# Design review: a minibinder against a bacterial DUF3052 family protein

Target, a bacterial DUF3052 family protein: MAAAGYSLTPLAKKLGLKPGFLVKFINPPDYYWTLFTNIPDDLISENDTSVKKNFIHCFFTAAKDLFENLPHIRQELLEDGMIWVSWYKSSSGIKTDITEDVVRDFALKIGLVDIKVCAIDEKWSGLKLVIPVKDRLKKL

Starting binder: ESILELLDNLEGYSPSTIKSLIEEYLYAAFRSRDEEAIAKLRSIIENLEDEDIREDALFTLNEYLENPEEVYDYDD

The two are predicted to dock like this:
């Protein structure tokens, strides 16, 4: 009954949120979980900064906060994990000094690369950031 | 960088790292509307021996083929 509109891809799938992930959410909107038609099983909320996460989704309204916090968030990321950074779309009517290019350019400076963009909802955009593959350790 | 050179360098990486790399290249190819790169990536993905990696990559490829504008998420 409750459908995510005519989108054929649920938000969890678009974000790459998988069962059993260690997850952290930073400043999510109060309605964040209502955006999902199916929430993956066994998500493990982990706020301890010494524990590496599979999935971190952070919401910023000011570039200063993005610049101050993203480097620390990167240090909490598993080598093969992902960080979604969200900012207000210009079409939302909410003022922000964050744009997609601001997020991308800063991420590159601190050793992250974007590999996907998508709308989170009508107000928020998201950019998926990962540790570049060239910087990852190979298996035996 | 050549897509073929990328695949020659996959040995030794974890499955999730390989998936991330394929996702990165699909994202770049679709954002640039590089139809030649998309065709090469499709061929490479279809010939991957690891079924789990191949299925994940095909899902991403087909998502972009059905919704090509999704890679932009225009901020209007």
């Amino acid at each position: 009954m409750a459908a995510a509109g005519y989108s054929l891809t649920p938000l969890a799938k678009k974000l790459g949120l998988k069962p059993g992930f260690l997850v952290k959410f930073i400043n999510p909107p109060d309605y964040y979980w209502t955006l999902f038609t199916n929430i993956p099983d066994d998500l493990i909320s982990e706020n301890d900064t010494s524990v590496k996460k599979n999935f971190i989704h952070c919401f910023f309204t000011a570039a200063k906060d993005l610049f101050e916090n993203l480097p620390h968030i990167r240090q909490e990321l598993l080598e093969d994990g992902m960080i979604w950074v969200s900012w207000y779309k210009s079409s939302s009517g909410i003022k922000t000094d964050i744009t997609e290019d601001v997020v991308r350019d800063f991420a590159l400076k601190i050793g992250l690369v974007d590999i996907k963009v998508c709308a989170i909802d009508e107000k928020w955009s998201g950019l998926k950031l990962v540790i570049p593959v060239k910087d990852r350790l190979k298996k035996l | 960088e050549s897509i073929l050179e990328l695949l020659d360098n996959l040995e030794g990486y974890s499955p999730s790292t390989i998936k991330s790399l394929i996702e990165e290249y699909l994202y770049a190819a679709f954002r640039s509307r590089d139809e030649e790169a998309i065709a090469k990536l499709r061929s490479i993905i279809e010939n991957l021996e690891d079924e789990d990696i191949r299925e994940d990559a095909l899902f991403t490829l087909n998502e972009y083929l059905e919704n090509p504008e999704e890679v932009y998420d225009y901020d209007d």

All structures and binding effects described here were predicted by computation, and none was measured.

## Trial 1

The first variant carried aspartate in place of both Asn9 and Ser43, and proline in place of Tyr74. It was predicted to bind about as well as the starting binder, which remained the template. Binder Asn9 had only grazed target Lys138, and none of the new side chains made steady contact.

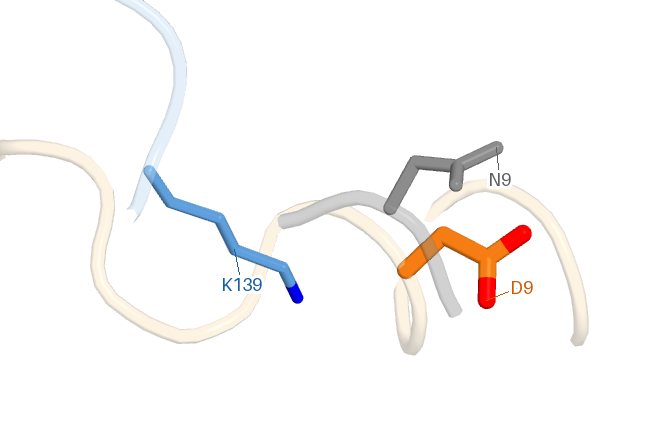
Aspartate in place of Asn9 near target Lys139, with old side chains gray, new ones orange and target residues blue. These views use one predicted model apiece and draw its polar contacts as dashes; the text follows the consensus of the predictions, so the two can differ.

## Trial 2

With lysine in place of Arg31, glutamate in place of Tyr64 and asparagine in place of Asp73, predicted binding was inferior to the template's. Binder Lys31 lost arginine's salt bridge to target Glu100 but stayed near the like charge of Arg104. Binder Asn73 gave up aspartate's hydrogen bond to target Ser125 and its packing against Val117 and Ala119. Either loss could have contributed.

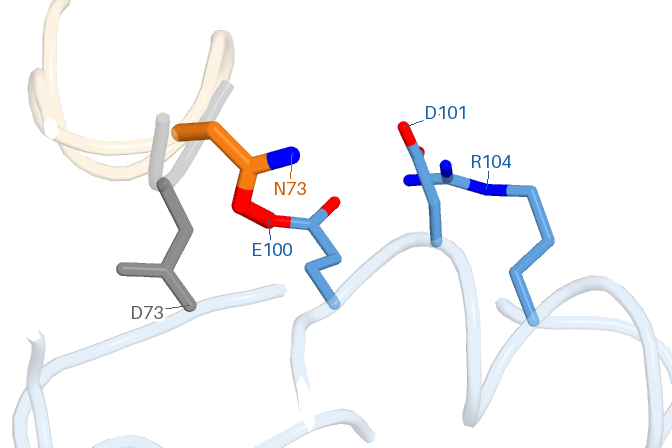
Asparagine in place of Asp73, with the old binder overlaid on the new pose and target Glu100, Asp101 and Arg104 drawn.

## Trial 3

Against the template, glutamate in place of Leu21 ranked about equally for predicted binding and was not kept. Both side chains rested on target Val133, suggesting that glutamate's carbon stem could stand in for leucine.

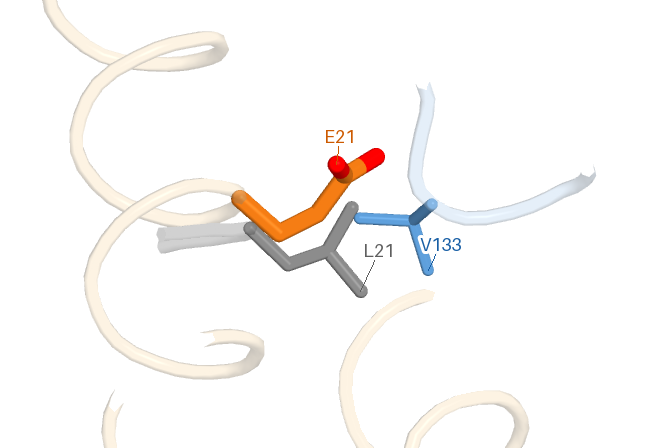
Glutamate in place of Leu21 beside target Val133.

## Trial 4

Arginine in place of Glu23, histidine in place of Tyr27 and glutamine in place of Arg31 were predicted to reduce affinity sharply. No reliable pose emerged, so only the old contacts offered clues. Binder Glu23 had paired with target Lys128, which arginine would probably repel. Binder Tyr27 had lain along target Asp114, Ile115 and Lys116, a stretch that the smaller histidine might cover poorly.

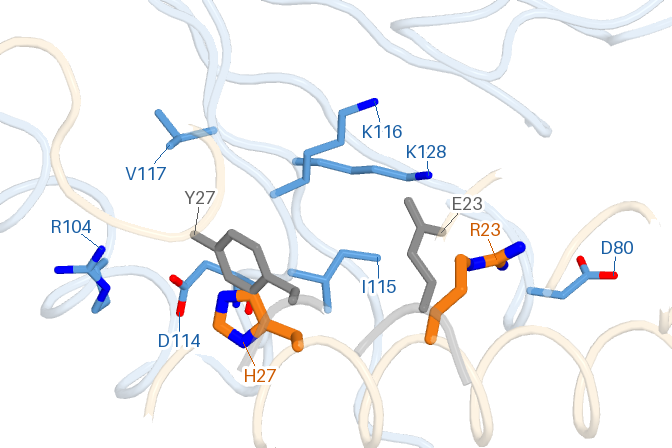
Histidine in place of Tyr27 and arginine in place of Glu23, with target residues including Asp114, Ile115, Lys116 and Lys128.

## Trial 5

Giving the template glutamine in place of Glu23, lysine in place of Pro68 and arginine in place of Tyr72 loosened its modelled grip. The salt bridge from binder position 23 to target Lys128 became a hydrogen bond, and the pose shifted. Each swap made the binder more positive, which may have suited this lysine-rich surface poorly.

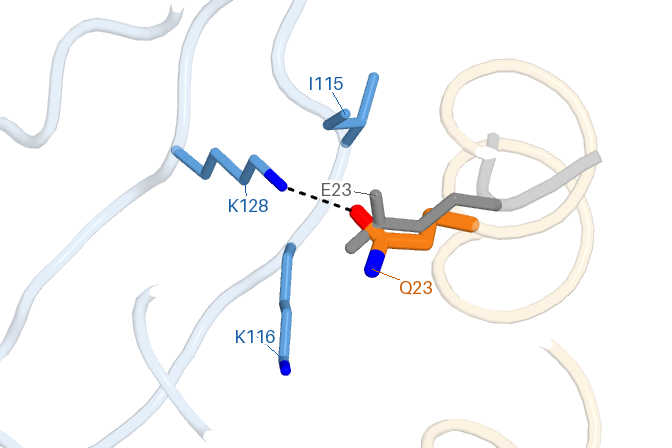
Glutamine in place of Glu23, with target Ile115, Lys116 and Lys128.

## Trial 6

With alanine in place of Ser16, valine in place of Lys19 and aspartate in place of Ser43, the modelled complex seemed more tightly bound, and this variant became the template. Binder Ala16 still sat against target Asp80, while binder Ser14 took over the hydrogen bonding. Binder Glu55 and Asp56 gained salt bridges to target Lys13 and Lys18, respectively. The other swapped positions made no steady contact, and no single swap could be credited.

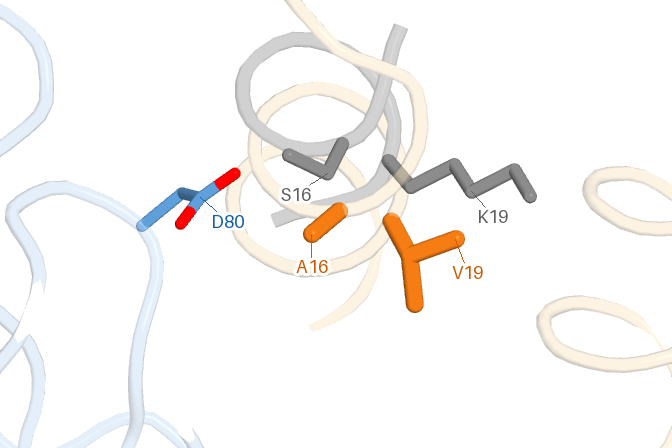
Alanine in place of Ser16 and valine in place of Lys19, with target Asp80.

## Trial 7

A variant was built with lysine in place of Ser32, tyrosine in place of Ile44 and proline in place of Tyr74. It was the stronger binder in prediction and became the template. None of these residues touched the target steadily, so the benefit may have been indirect. Binder Gly12 regained a backbone hydrogen bond with target Lys139, and binder Thr60 settled against target Lys116, although binder Glu70 lost its salt bridge to target Lys14.

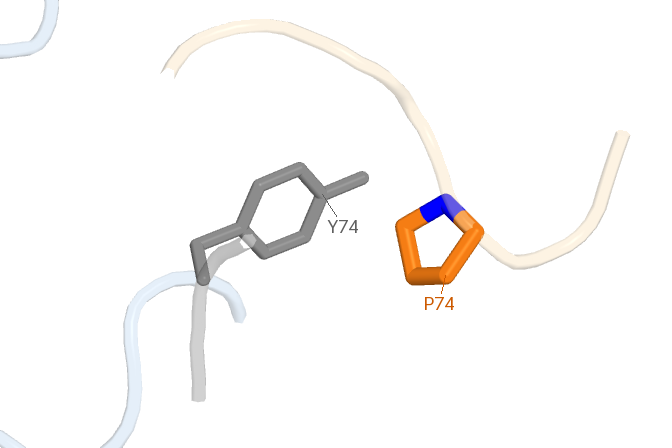
Proline in place of Tyr74, with the old binder overlaid on the new pose.

## Trial 8

With phenylalanine in place of Tyr13, asparagine in place of Arg31 and lysine in place of Phe59, the binder was computed to be far inferior. Binder Phe13 lost tyrosine's packing against target Val133 and Lys138, and binder Asn31 made no bridge to target Glu100. Binder Phe59 had covered target Thr9, Lys13 and Lys14, whereas its replacement found no steady partner. An aromatic ring can lie on lysine stems, where another lysine would probably be repelled.

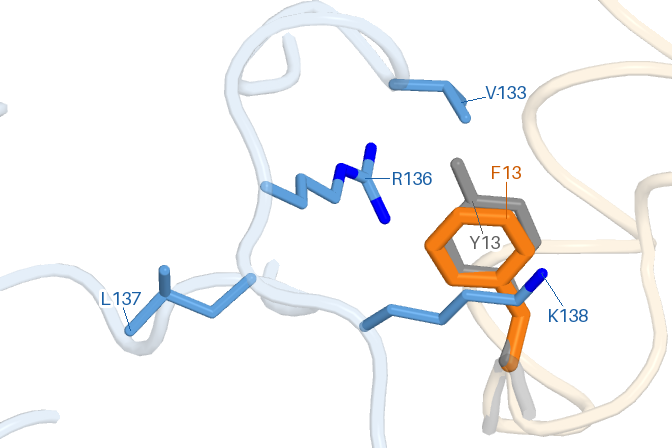
Phenylalanine in place of Tyr13, with target Val133, Arg136, Leu137 and Lys138.

## Trial 9

Alanine in place of both Asn9 and Leu21, with aspartate in place of Glu63, ranked about level with the template for predicted binding and was not adopted. Binder Ala21 only brushed target Val133, and the shorter binder Asp63 lost the salt bridge to target Lys116. Renewed pairing of binder Glu70 with target Lys14 may have compensated.

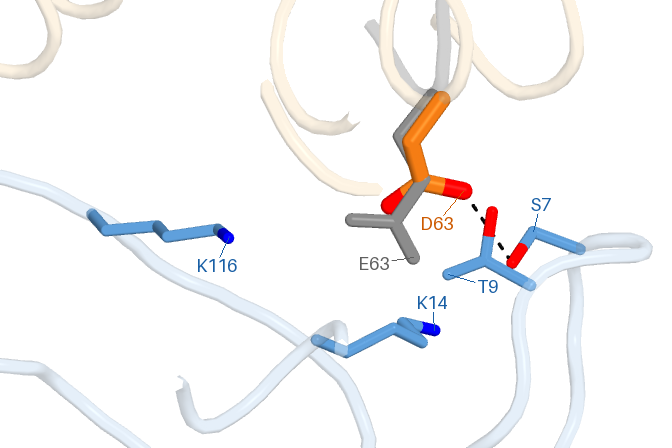
Aspartate in place of Glu63, with target Ser7, Thr9, Lys14 and Lys116.

## Trial 10

Glutamate in place of Leu21, tried on the current template, was predicted to enhance affinity and was carried forward. The side chain still leaned on target Val133, and the gains lay elsewhere. Binder Glu24 reached target Val113, binder Tyr64 hydrogen-bonded to the backbone of target Val117, and binder Glu70 paired with target Lys14. Since this swap had been neutral in trial 3, its value apparently depended on the intervening changes.

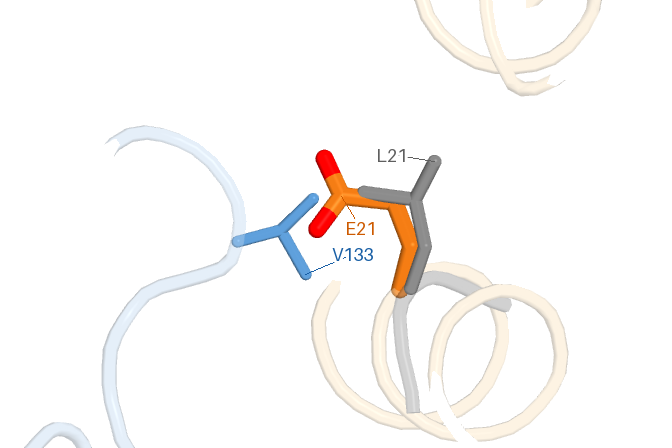
Glutamate in place of Leu21, with target Val133.

## Trial 11

Introducing tyrosine in place of Phe59, histidine in place of Asn67 and tyrosine in place of Glu70 weakened the template's predicted hold. Binder Tyr70 lay against target Cys118 and Ala119 but had no charge to pair with target Lys14. Binder Tyr59 also lost contact with that lysine, so its release was a plausible cause. Binder position 67 made no steady contact in either form.

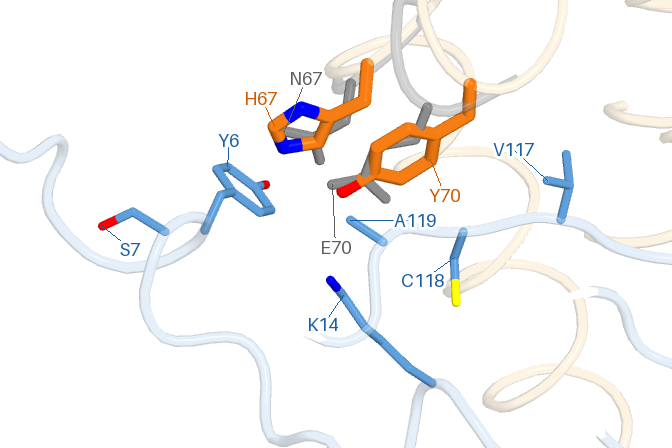
Tyrosine in place of Glu70 and histidine in place of Asn67, with target residues including Lys14, Cys118 and Ala119.

## Trial 12

With isoleucine in place of Leu10, alanine in place of Tyr13 and asparagine in place of Thr60, the computed complex seemed far more loosely bound. Binder position 10 stayed marginal, and binder Asn60 kept the hydrogen bond to target Lys116, though not the packing. Binder Ala13 lost hold of target Val133 and Lys138 entirely. The missing ring was the likeliest cause, but that swap was not tested alone.

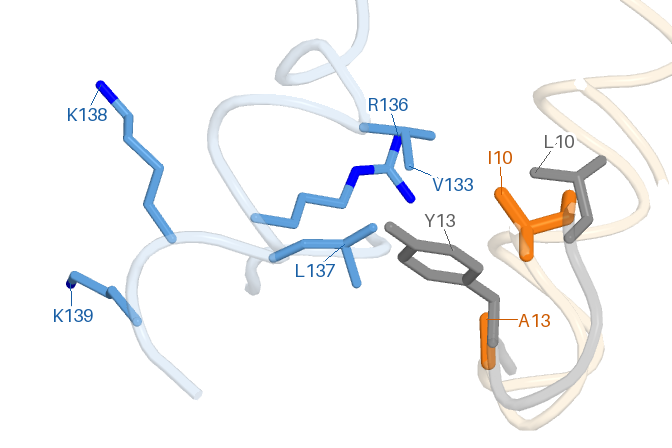
Alanine in place of Tyr13 and isoleucine in place of Leu10, with target residues including Val133, Arg136 and Lys138.

## Trial 13

This variant carried isoleucine in place of Gly12, asparagine in place of Ser14 and aspartate in place of Tyr27. It was predicted to be much weaker than the template and could not be placed reliably on the target. Binder Tyr27 had spanned the target strand from Asp114 to Val117, hydrogen-bonding to Glu100, Arg104 and Asp114. Aspartate would probably forfeit that packing and bring negative charge near the target's carboxylates. The loop swaps may also have disturbed the bond from binder Ser14 to target Asp80.

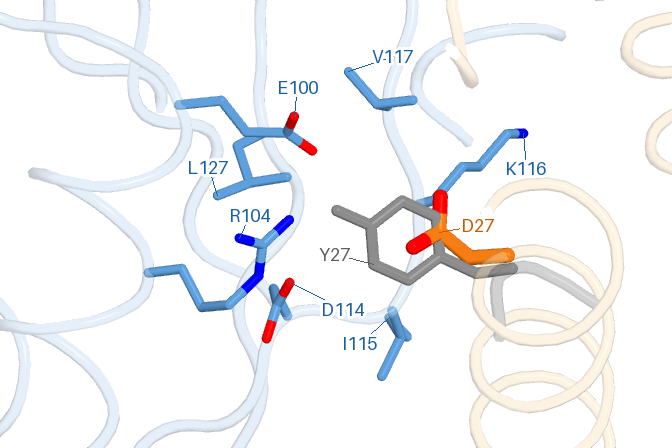
Aspartate in place of Tyr27, overlaid on the earlier pose, with target residues including Glu100, Arg104 and Asp114 to Val117.

## Trial 14

With glutamine in place of Glu63, leucine in place of Tyr64 and asparagine in place of Asp75, predicted binding was roughly equivalent, and the template stood. Binder Gln63 moved from target Lys14 to Thr9, and binder Leu64 lost the hydrogen bond to target Val117. Binder Asn75 shed aspartate's contacts with target Trp87, Ser90, Thr99 and Glu100. The pose shifted, and new contacts from binder Glu11 and Tyr13 to target Lys139 and Leu140 may have offset these losses.

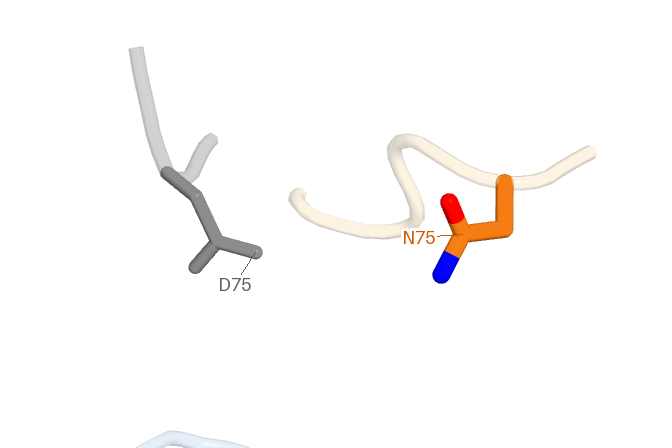
Asparagine in place of Asp75, with the old binder overlaid on the new pose.

## Trial 15

Against the template, tyrosine in place of both Gly12 and Phe59, with glutamine in place of Asp75, ranked far lower for predicted binding. Binder Tyr12 gained packing against target Lys138 and Leu140, but binder Tyr59 retained only target Lys13, and binder Glu70 parted from target Lys14. Binder Gln75 made no steady contact. Similar losses at position 75 had been tolerated in trial 14, so they seemed an incomplete explanation.

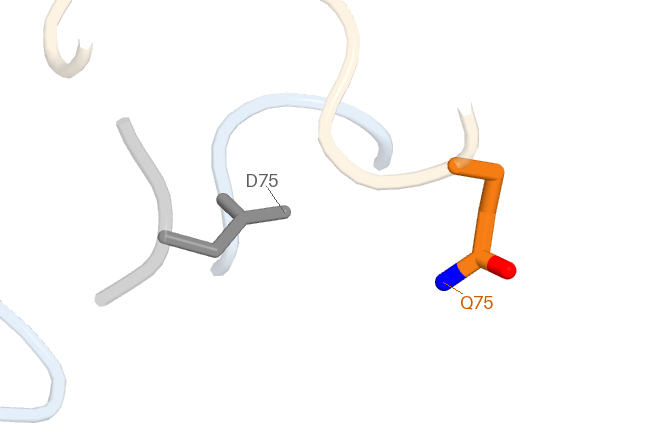
Glutamine in place of Asp75, with the old binder overlaid on the new pose.

## Trial 16

Methionine in place of Glu24 was predicted to reduce affinity relative to the template. It stayed against target Ile115 but lost Val113, and neighbouring binder Glu23 lost its salt bridge to target Lys116. A more hydrophobic side chain did not help even beside hydrophobic partners, perhaps because glutamate's charge suited the basic surroundings.

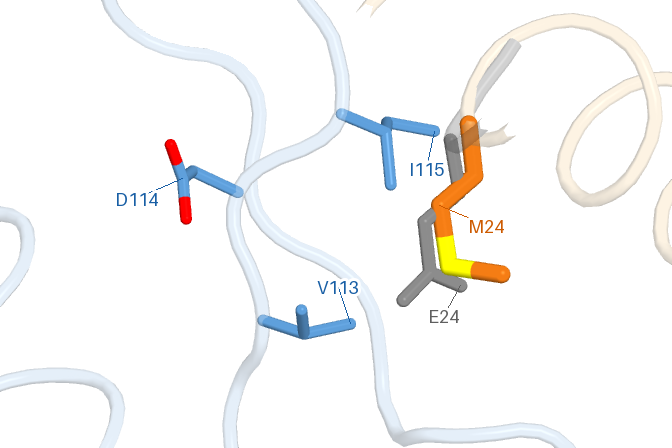
Methionine in place of Glu24, with target Val113, Asp114 and Ile115.

## Trial 17

Putting leucine in place of Glu63 loosened the template's modelled grip. Leucine kept contact with target Lys14 and added Thr9, but binder Pro74 and Asp75 lost backbone hydrogen bonds to target Ser125 and Ser90, respectively. Aspartate and glutamine had been tolerated here alongside other swaps, suggesting that polarity mattered more than charge.

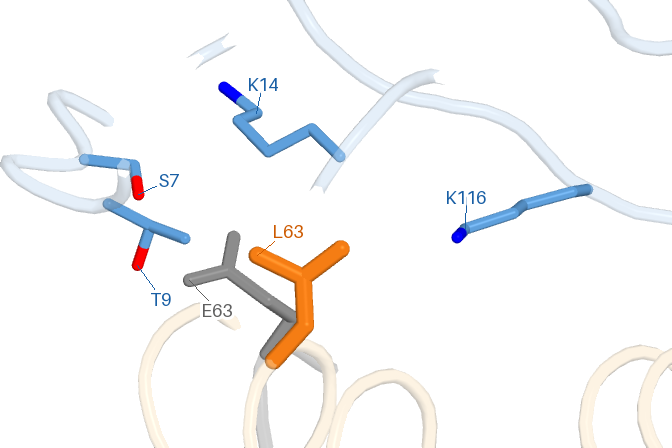
Leucine in place of Glu63, with target Ser7, Thr9, Lys14 and Lys116.

## The final design and what the target wants

The best design was the template from trial 10: ESILELLDNLEGYSPATIVSEIEEYLYAAFRKRDEEAIAKLRDYIENLEDEDIREDALFTLNEYLENPEEVYDPDD

It carried Ala16, Val19, Glu21, Lys32, Asp43, Tyr44 and Pro74. Its predicted binding was far better than the starting binder's, and its interface was modelled with confidence.

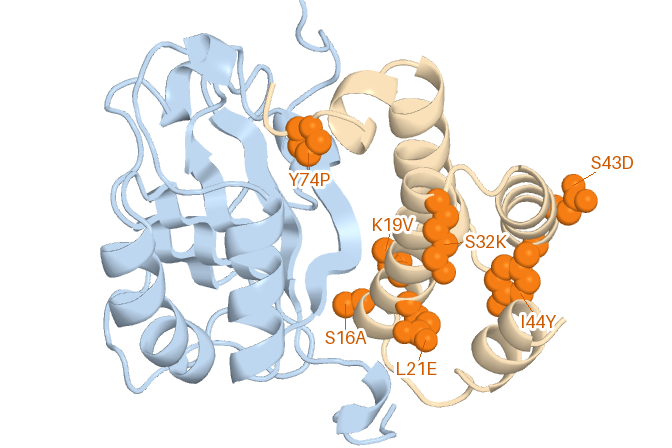
The final complex, with the target pale blue, the binder pale orange and side chains changed from the start as orange spheres.

The predictions favored aromatic anchors on the binder: Tyr13 against target Val133 and Lys138, Tyr27 along the target strand from Asp114 to Val117, and Phe59 over target Thr9, Lys13 and Lys14. Every variant replacing one of them fared worse, although other swaps always came along.

Around these anchors, they favored acidic binder residues facing target lysines: Glu23 toward Lys116 and Lys128, Asp56 toward Lys18, and Glu70 toward Lys14. They also preferred glutamate at binder position 24, a polar residue at 63 and, in the later template, glutamate at 21. Binder Ser14 and Ala16 together accommodated target Asp80. Binder Tyr64 and Asp75 made hydrogen bonds, but one variant did as well without them.

The predictions argued against shrinking or charging the anchors, bringing positive charge toward the target's lysines, and putting hydrophobic side chains in place of binder Glu24 or Glu63.